The target is thymidylate kinase from Mycobacteriales, the enzyme that phosphorylates thymidine monophosphate. Its site combines helices, strand residues and a loop rich in basic side chains, and the starting design is a 63-residue minibinder that meets it with two helices and adjoining loops. All structures and binding outcomes here come from computation, and none has been measured.

Target sequence: MQCNPFDVAGRRCSSEETKLIAPKRLICIAGGDGSGKTTQIARLSAALQAQGHTIAPVTIWDAFLDTSVASKLPFRSADIYGYLKLLSPLSRAHFLFHALHLALELAGKRDADTVLLNAYWYKYFATEVAHGGEPSVLRQLAAGFPEPDLTFYLTISPADALARKRQRSDYESGYGDKDEFLAFQERSHATIETLAEEFAWIRLDGTTAPADLTTAMSERIREDS

Starting design: KMKLTEEEIEVILEVKDIARNNYGIEFKTFKDLFEFYDMFRGGGEDADDYDLESEELQKRLKE

Predicted complex (target, then binder):
């Protein structure tokens, strides 16, 4: 049992998780930058809609993209990455996980039977560990997020991923020089691989033709129903 | 300024459908679509680093 449901110390962590997105089907697409996640979110959404499903794609920044919410926030989406640079590592981790929590709250309000998560907390856990964040602390932040029904991991060789990268944010570069960038990406990738093993993600070769990846995921989703 | 590859343009245009269908957003310029796309995929890019204002891209947006 992840938490005690009854006293002051048992305050409501599991019931909050359950209410966020239940009873929706929760599917995650994971992978490093350049692995094709965004392409597959778009293509898989269309494929599942053609099968009669209603789909809510979700990214960490949805509260800053949804015009009904974003107009009420104290700063714009364009300011986010400058803001992240100002934060201590723990404050930054809290902001990232808070933003994801807001995104899930919005997804839970959508009239959709299926949620497609782009990267989920997995990417940000891995990049925060790569920034020197304490894994046990980051796991506590992640504990409030429900496990997806399925996670597809789009794998790509480091060489192919690097060939696809044209520009990188300071955040994804470790706030350092070129040598730190490579070391940062290697640490982040190592953490993603640990999560993939821990949660038994479904590995798909990210260099596969996009239509074939979409078909494979669609078939696996149907089989899991 | 960097030019987008055809593969990148195709992905960005696929995100246009997501923006319309799931966020209720239409875009007047390709640059605005790129800014949505960047945030949708996780963010962190600067649109001003890209060549986004060509007539070719504007035509692709309207298709």
């Amino acid at each position: 049992m992840q938490c005690n449901p009854f006293d002051v110390a048992g305050r409501r962590c599991s019931s909050e998780e359950t209410k966020l997105i239940a009873p929706k089907r929760l599917i995650c697409i994971a992978g490093g930058d350049g692995s094709g996640k965004t392409t597959q979110i778009a293509r898989l959404s269309a494929a599942l809609q053609a099968q009669g499903h209603t789909i809510a794609p979700v990214t960490i920044w949805d509260a800053f993209l949804d015009t009904s919410v974003a107009s009420k926030l104290p700063f714009r989406s364009a300011d986010i990455y400058g803001y992240l640079k100002l934060l201590s590592p723990l404050s930054r981790a809290h902001f990232l996980f808070h933003a994801l929590h807001l995104a899930l709250e919005l997804a839970g309000k959508r009239d959709a039977d299926t949620v497609l998560l782009n990267a989920y907390w997995y990417k940000y856990f891995a990049t925060e560990v790569a920034h020197g964040g304490e894994p046990s602390v980051l796991r506590q932040l992640a504990a409030g997020f429900p496990e997806p029904d399925l996670t597809f991991y789009l794998t790509i060789s480091p060489a192919d991923a690097l060939a696809r990268k044209r520009q990188r944010s300071d955040y994804e570069s470790g706030y350092g020089d070129k040598d730190e960038f490579l070391a940062f990406q290697e640490r982040s990738h190592a953490t993603i691989e640990t999560l993939a093993e821990e949660f038994a993600w479904i590995r798909l070769d990210g260099t596969t033709a996009p239509a074939d990846l979409t078909t494979a995921m669609s078939e696996r989703i149907r089989e899991d129903s | 300024k960097m030019k987008l590859t055809e593969e990148e343009i195709e992905v960005i245009l696929e995100v246009k459908d997501i923006a319309r269908n799931n966020y209720g957003i239409e875009f007047k310029t390709f640059k605005d679509l790129f800014e949505f796309y960047d945030m949708f995929r996780g963010g962190g890019e600067d649109a001003d680093d890209y060549d986004l204002e060509s007539e070719e891209l504007q035509k692709r947006l309207k298709e």

Every edit is to the binder and is made on the template, meaning the best design so far.

The first design carries M39K. Binder Met39, in helix 2, rests against the target's Trp61, Leu65 and Ser77. In a word, the prediction is worse, and the template stands. Lysine keeps those partners and reaches target Ile80 and Tyr81, but binder Asn22 and Gly42 each lose a backbone hydrogen bond, with Gly42 gaining another. A charge is probably unwelcome in such hydrophobic surroundings.

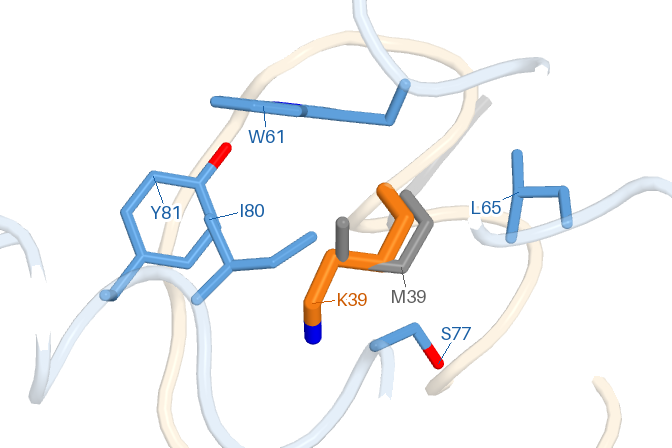
M39K beside target Trp61, Leu65, Ser77, Ile80 and Tyr81, with the old side chain gray, the new one orange and target residues blue. Only one of the repeated predictions is pictured each time, with dashes for its possible hydrogen bonds; some don't hold up in repeat predictions, and the text doesn't count them.

Next, N22L comes with G42W. Binder Asn22, in helix 1, hydrogen-bonds to target Ile55 and Arg110 and lies against Pro57, while the backbone of binder Gly42, in a loop, bonds to target Trp61 and Tyr81. The predicted binding outlook is strongly negative, so both are dropped. The model finds no reliable placement for the binder. Tryptophan may not fit where glycine sits so close, though the leucine could also be responsible.

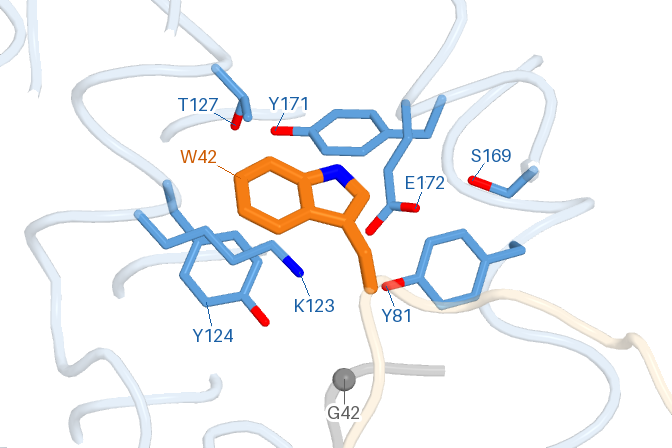
G42W overlaid on the template's pose, near target Tyr81, Lys123, Tyr124 and Glu172.

K3D and E8Q change two residues that hold target Arg166: binder Lys3 through its backbone, and Glu8, in helix 1, through a salt bridge. Against the template, this design is predicted to bind far more weakly and is set aside. No dependable pose emerges. Losing the charge at position 8 is a plausible cause, but the edits are not separated.

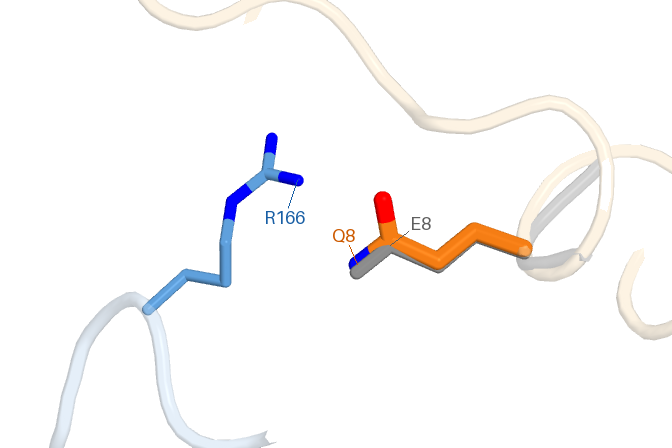
E8Q overlaid on the template's pose, with target Arg166.

E14L replaces a helix 1 glutamate that lies against target Arg43 and forms a salt bridge with it. With this edit, binding is expected to increase, and the design becomes the template. Leucine settles on target Ala42, while the salt bridge and a few contacts elsewhere disappear. Covering a small nonpolar patch may be worth more than an ion pair that competes with water.

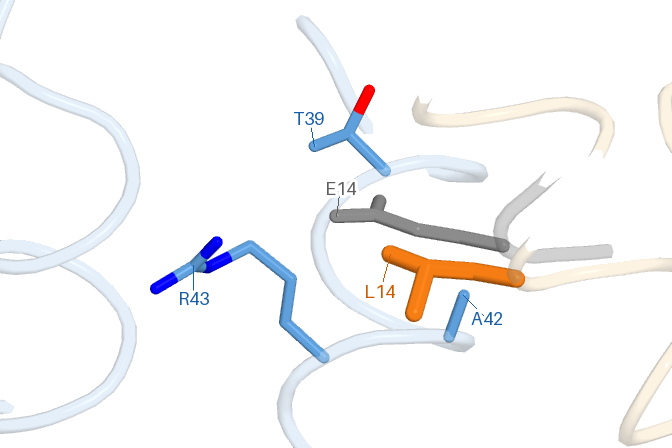
E14L with target Thr39, Ala42 and Arg43.

K3Y alters the N-terminal loop, where binder Lys3 makes its backbone hydrogen bond to target Arg166. The edit probably makes no difference to predicted binding and is not kept. Tyrosine makes the same bond, which needs no particular side chain.

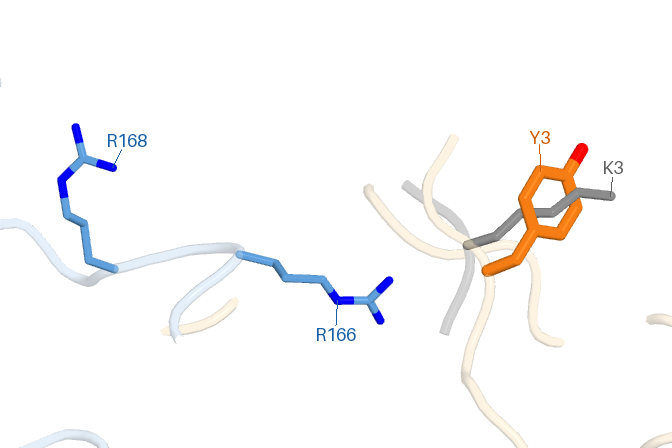
K3Y with target Arg166 and Arg168.

K3L puts an aliphatic residue in place of that same lysine beside target Arg166. It is flagged as probably indistinguishable from the template in the model, so Lys3 stays. The backbone bond again survives, suggesting that the side chain contributes little.

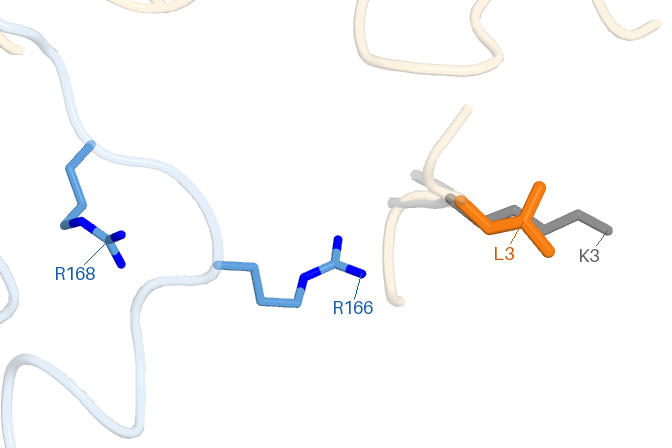
K3L with target Arg166 and Arg168.

E8R and Y37D arrive together. Binder Glu8 pairs with target Arg166, and binder Tyr37, in helix 2, only grazes target Thr38. The prediction sums up as much worse, and neither is kept. The binder has no trustworthy pose. Arginine facing arginine would replace attraction with repulsion, although the new aspartate may share the blame.

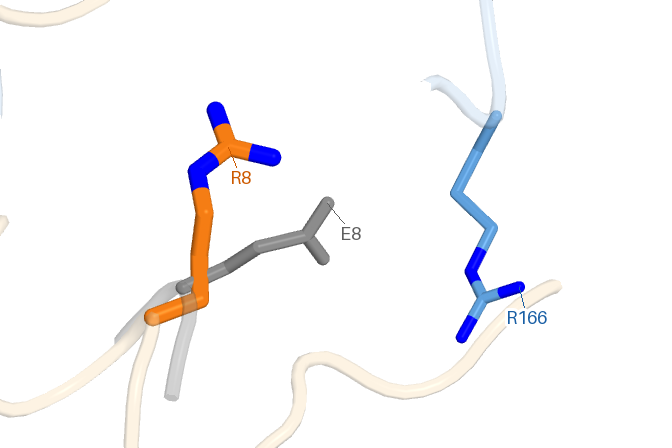
E8R with target Arg166.

E8M changes the salt-bridge partner of target Arg166 on its own. The computed binding outlook is negative, and Glu8 stays. Methionine makes no lasting contact with the target, and binder Arg41 ends up near the like charge of target Lys165. As a lone edit, this is the clearest evidence that the glutamate matters.

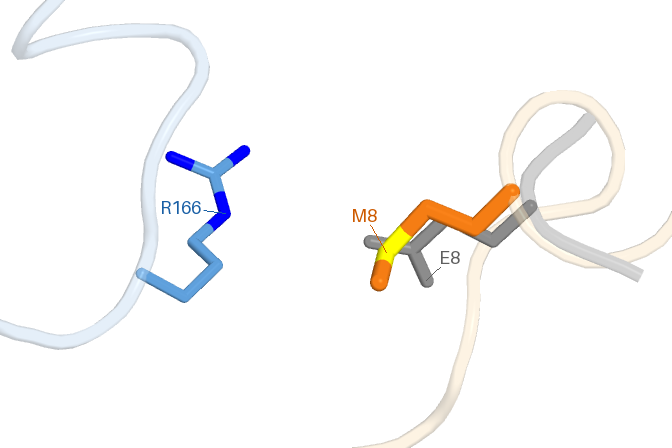
E8M with target Arg166.

N22V is paired with F40Y. Binder Asn22 bonds to the backbone of target Ile55 and touches Pro57. Binder Phe40, in helix 2, nestles among target Thr38, Ile41, Pro57 and Thr59, with backbone bonds to Thr59 and Asn118. Relative to the template, weaker binding is predicted, and both are discarded. Valine gives up the Ile55 bond but engages target Arg110, while tyrosine loses Ile41, Pro57 and Asn118 and picks up Leu65. The added hydroxyl may displace the ring, but either edit could carry the cost.

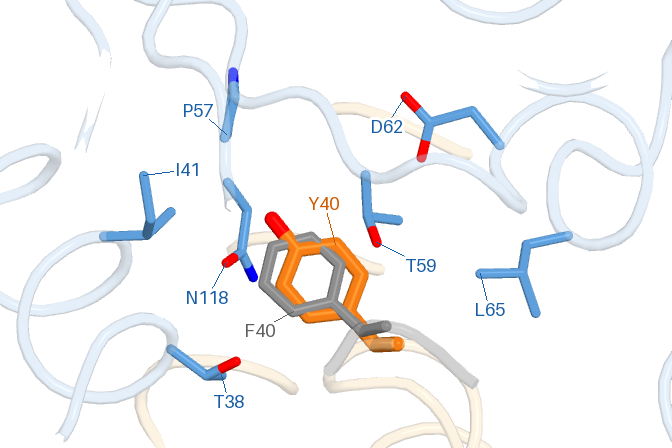
F40Y with target Thr38, Ile41, Pro57, Thr59, Leu65 and Asn118.

Y23W enlarges a helix 1 residue that hydrogen-bonds to target Asp62 and also touches Leu65 and Arg110. Binding is expected to stay level, leaving the template unchanged. Tryptophan lies on target Asp62 and Asp66 without the hydrogen bond, and binder Asn22 and Phe40 each lose one too. The larger ring may compensate, though the contacts do not establish that.

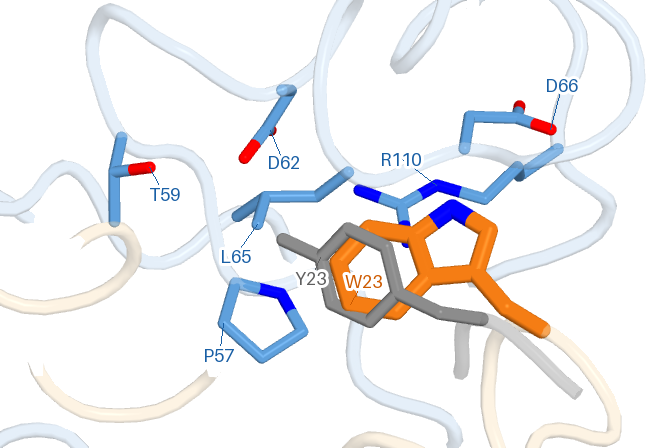
Y23W with target Asp62, Leu65, Asp66 and Arg110.

D32E, in helix 2, comes with E45Y, in the following loop. Neither original residue has a persistent target contact in the template. The pair probably improves binding, by the model's estimate, and both enter the template. Binder Glu32 still makes no stable contact, but Tyr45 hydrogen-bonds to target Lys165 and Glu172 and lies against Gln167, Arg168 and Glu172. Binder Asp46 and Tyr50 also engage Gln167. Tyrosine, offering both a broad ring and a hydroxyl, is the likelier contributor, though it is not tested alone.

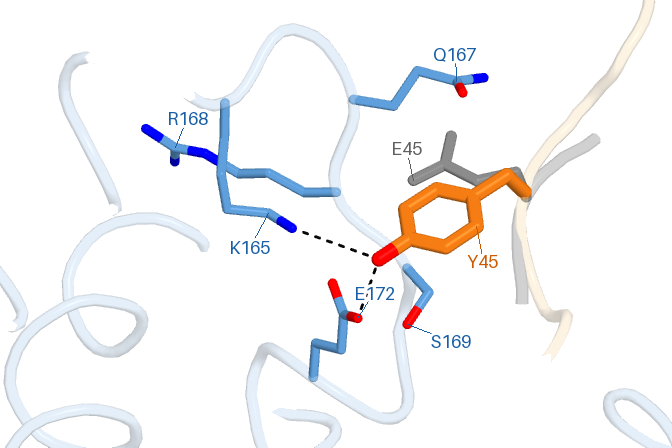
E45Y with target Lys165, Gln167, Arg168, Ser169 and Glu172.

E8D shortens the acid paired with target Arg166, and G44E adds a side chain to a loop glycine that brushes target Tyr81 and Ser169. This design is flagged as probably looser in the model and is not adopted. Aspartate hardly reaches Arg166. Binder Glu44 presses on Tyr81 and Ser169, while binder Tyr45 loses target Arg168 and Glu172. Short reach, a crowded loop or both could be at fault.

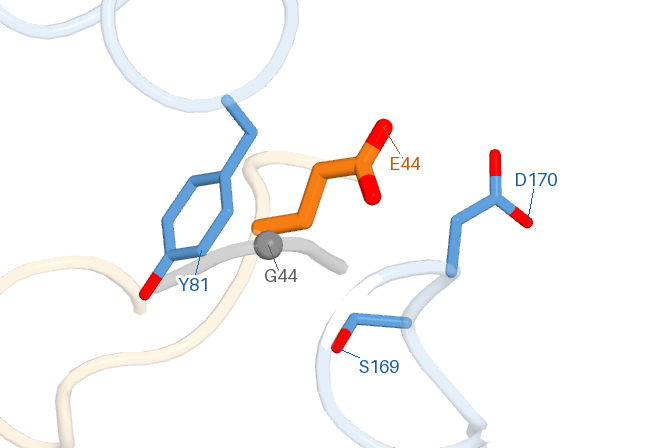
G44E with target Tyr81, Ser169 and Asp170.

M39W brings a bulky ring to the methionine's place against target Trp61, Leu65 and Ser77. Put briefly, the prediction is far worse, so Met39 remains. Tryptophan adds target Ile80, but binder Phe40 loses its bond to target Asn118, and binder Tyr45 loses Lys165 and Arg168. The rigid ring may shift the binder enough to disturb its other contacts.

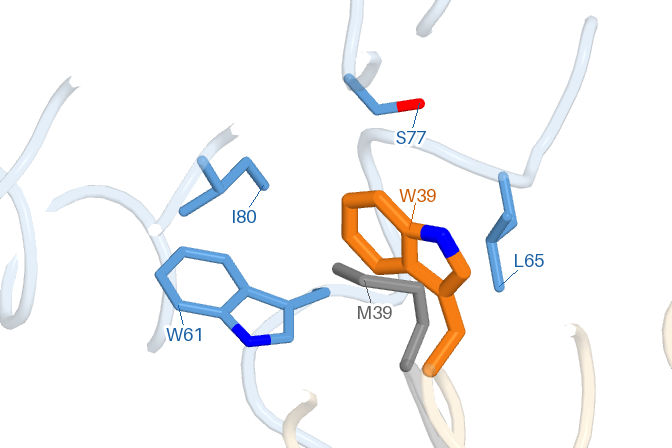
M39W with target Trp61, Leu65, Ser77 and Ile80.

N21K and N22Q change neighbors in helix 1. Binder Asn21 has no regular partner, while Asn22 bonds to the target Ile55 backbone and touches Pro57. The predicted binding outlook is positive, and the template takes both. Lys21 only skims target Gln49. Gln22 lies along target Ala56, Pro57 and Arg110, bonding to the Pro57 backbone and, through its own backbone, to Arg110, though binder Tyr23 and Phe40 each shed a contact. The longer amide plausibly fits this strand better, but the lysine's share is unknown.

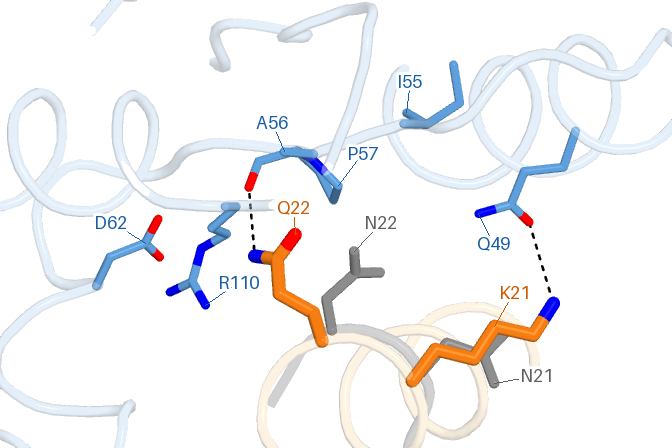
N22Q and N21K with target Gln49, Ile55, Ala56, Pro57 and Arg110.

V15I is combined with D49K. Binder Val15, in helix 1, just reaches target Ala42, and Asp49, in a loop, hydrogen-bonds to target Gln167. This design and the template are predicted to bind about equally, so the template holds. Isoleucine sits more fully on Ala42, while lysine touches Gln167 without the bond and binder Tyr50 loses that contact. Small gains and losses may cancel.

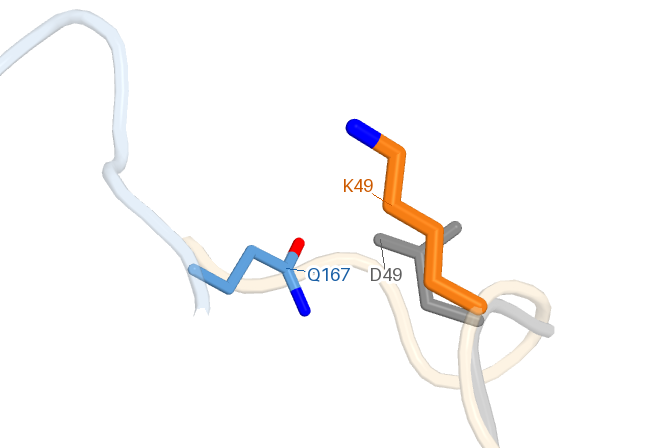
D49K with target Gln167.

D49K returns with E35I, again replacing the aspartate bonded to target Gln167, along with a helix 2 glutamate that has no settled contact. Binding is expected to hold level, and neither is carried forward. Ile35 stays clear of the target and Lys49 touches Gln167. Binder Tyr45 loses its hydrogen bonds, while binder Arg41 pairs with target Glu172 and nears Lys165. Together, the two D49K designs suggest that the aspartate's bond is dispensable.

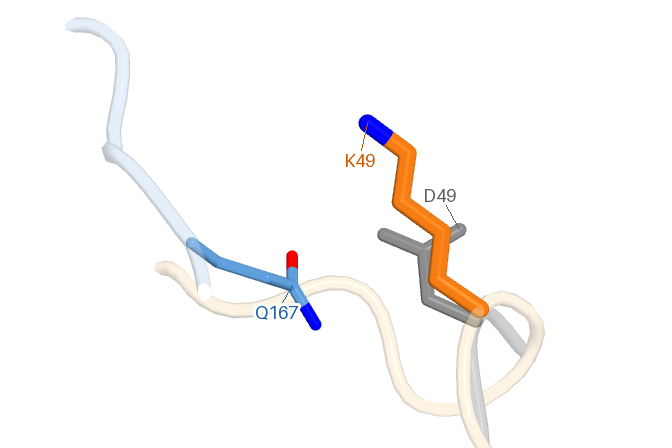
D49K, from the design with E35I, beside target Gln167.

M39W is now joined by E56D. Binder Met39 touches target Trp61, Leu65, Ser77 and Ile80, while Glu56, in helix 3, has no sustained contact. The modelled pair probably impairs binding and is dropped. Tryptophan keeps the same partners and Asp56 gains none, but binder Tyr45 loses its hold on target Lys165 and Glu172. That echoes M39W alone and points toward the ring.

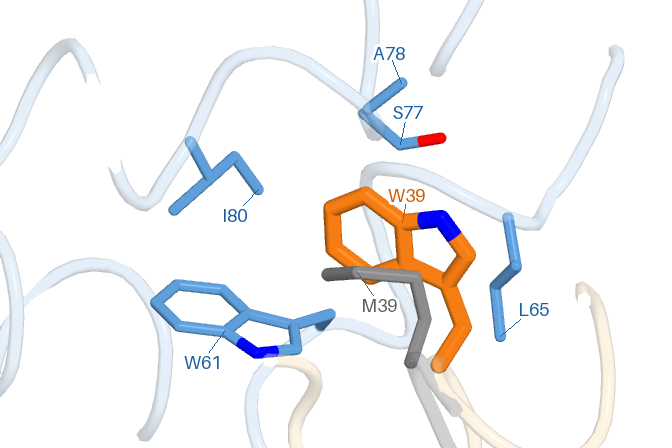
M39W, from the design with E56D, beside target Trp61, Leu65, Ser77, Ala78 and Ile80.

In another pairing, M39W replaces that same methionine by target Trp61 and Leu65, and G44E replaces the glycine skimming target Tyr81 and Ser169. The prediction flags it as probably looser, and the template is retained. Binder Glu44 forms a salt bridge with target Lys165, and tryptophan trades Ile80 for Tyr81. However, binder Lys3 loses its bond to target Arg166, and binder Phe40 loses Ile41 and its Thr59 bond. The new ion pair apparently cannot offset these disruptions.

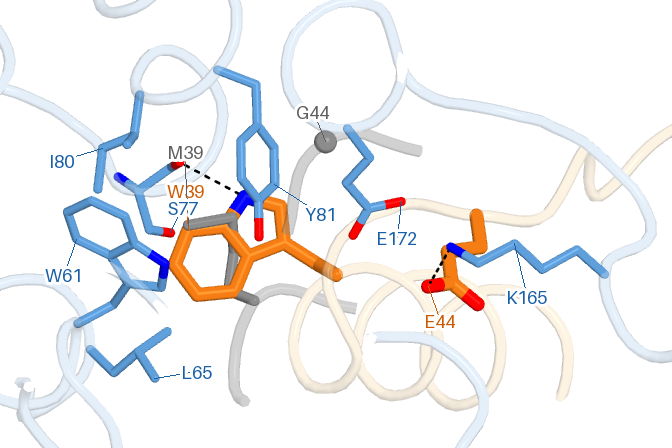
M39W and G44E with target Trp61, Leu65, Ser77, Ile80, Tyr81, Lys165 and Glu172.

The best design overall carries E14L, N21K, N22Q, D32E and E45Y. It has a confidently modelled interface and is predicted to bind far better than the starting design.

Final design: KMKLTEEEIEVILLVKDIARKQYGIEFKTFKELFEFYDMFRGGGYDADDYDLESEELQKRLKE

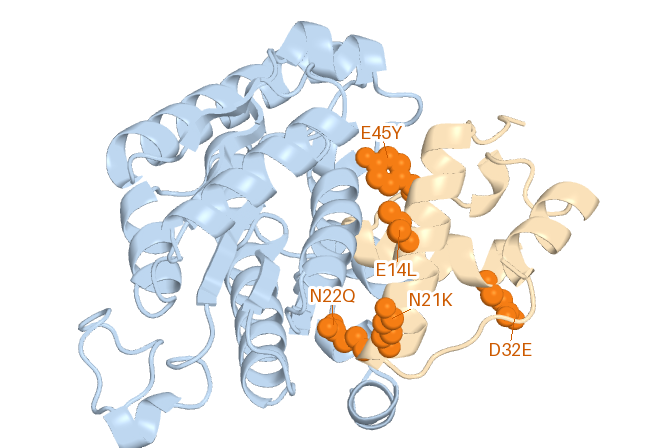
The final complex, with the target pale blue, the binder pale orange and side chains that differ from the start as orange spheres.

For this target, the predictions favor a well-fitted hydrophobic center on the binder: flexible Met39 against target Trp61 and Leu65, Phe40 among target Thr38, Ile41, Pro57 and Thr59, and Leu14 over target Ala42. Around it they favor a full-length acid at binder position 8 for target Arg166. With less certainty, since both come from paired edits, they favor glutamine at 22 along the target's Pro57 strand and tyrosine at 45 by target Lys165 and Glu172. Binder position 23 accepts either tyrosine or tryptophan, position 3 accepts lysine, tyrosine or leucine, and position 49 appears tolerant.

The predictions argue against lysine or tryptophan at binder position 39 and against removing the charge at 8. Reversing or shortening that acid, adding a hydroxyl at 40, and replacing Gly42 or Gly44 also merit caution, though each is seen only alongside another edit. Extra contacts at one position are a poor guide when they cost the binder its hold elsewhere.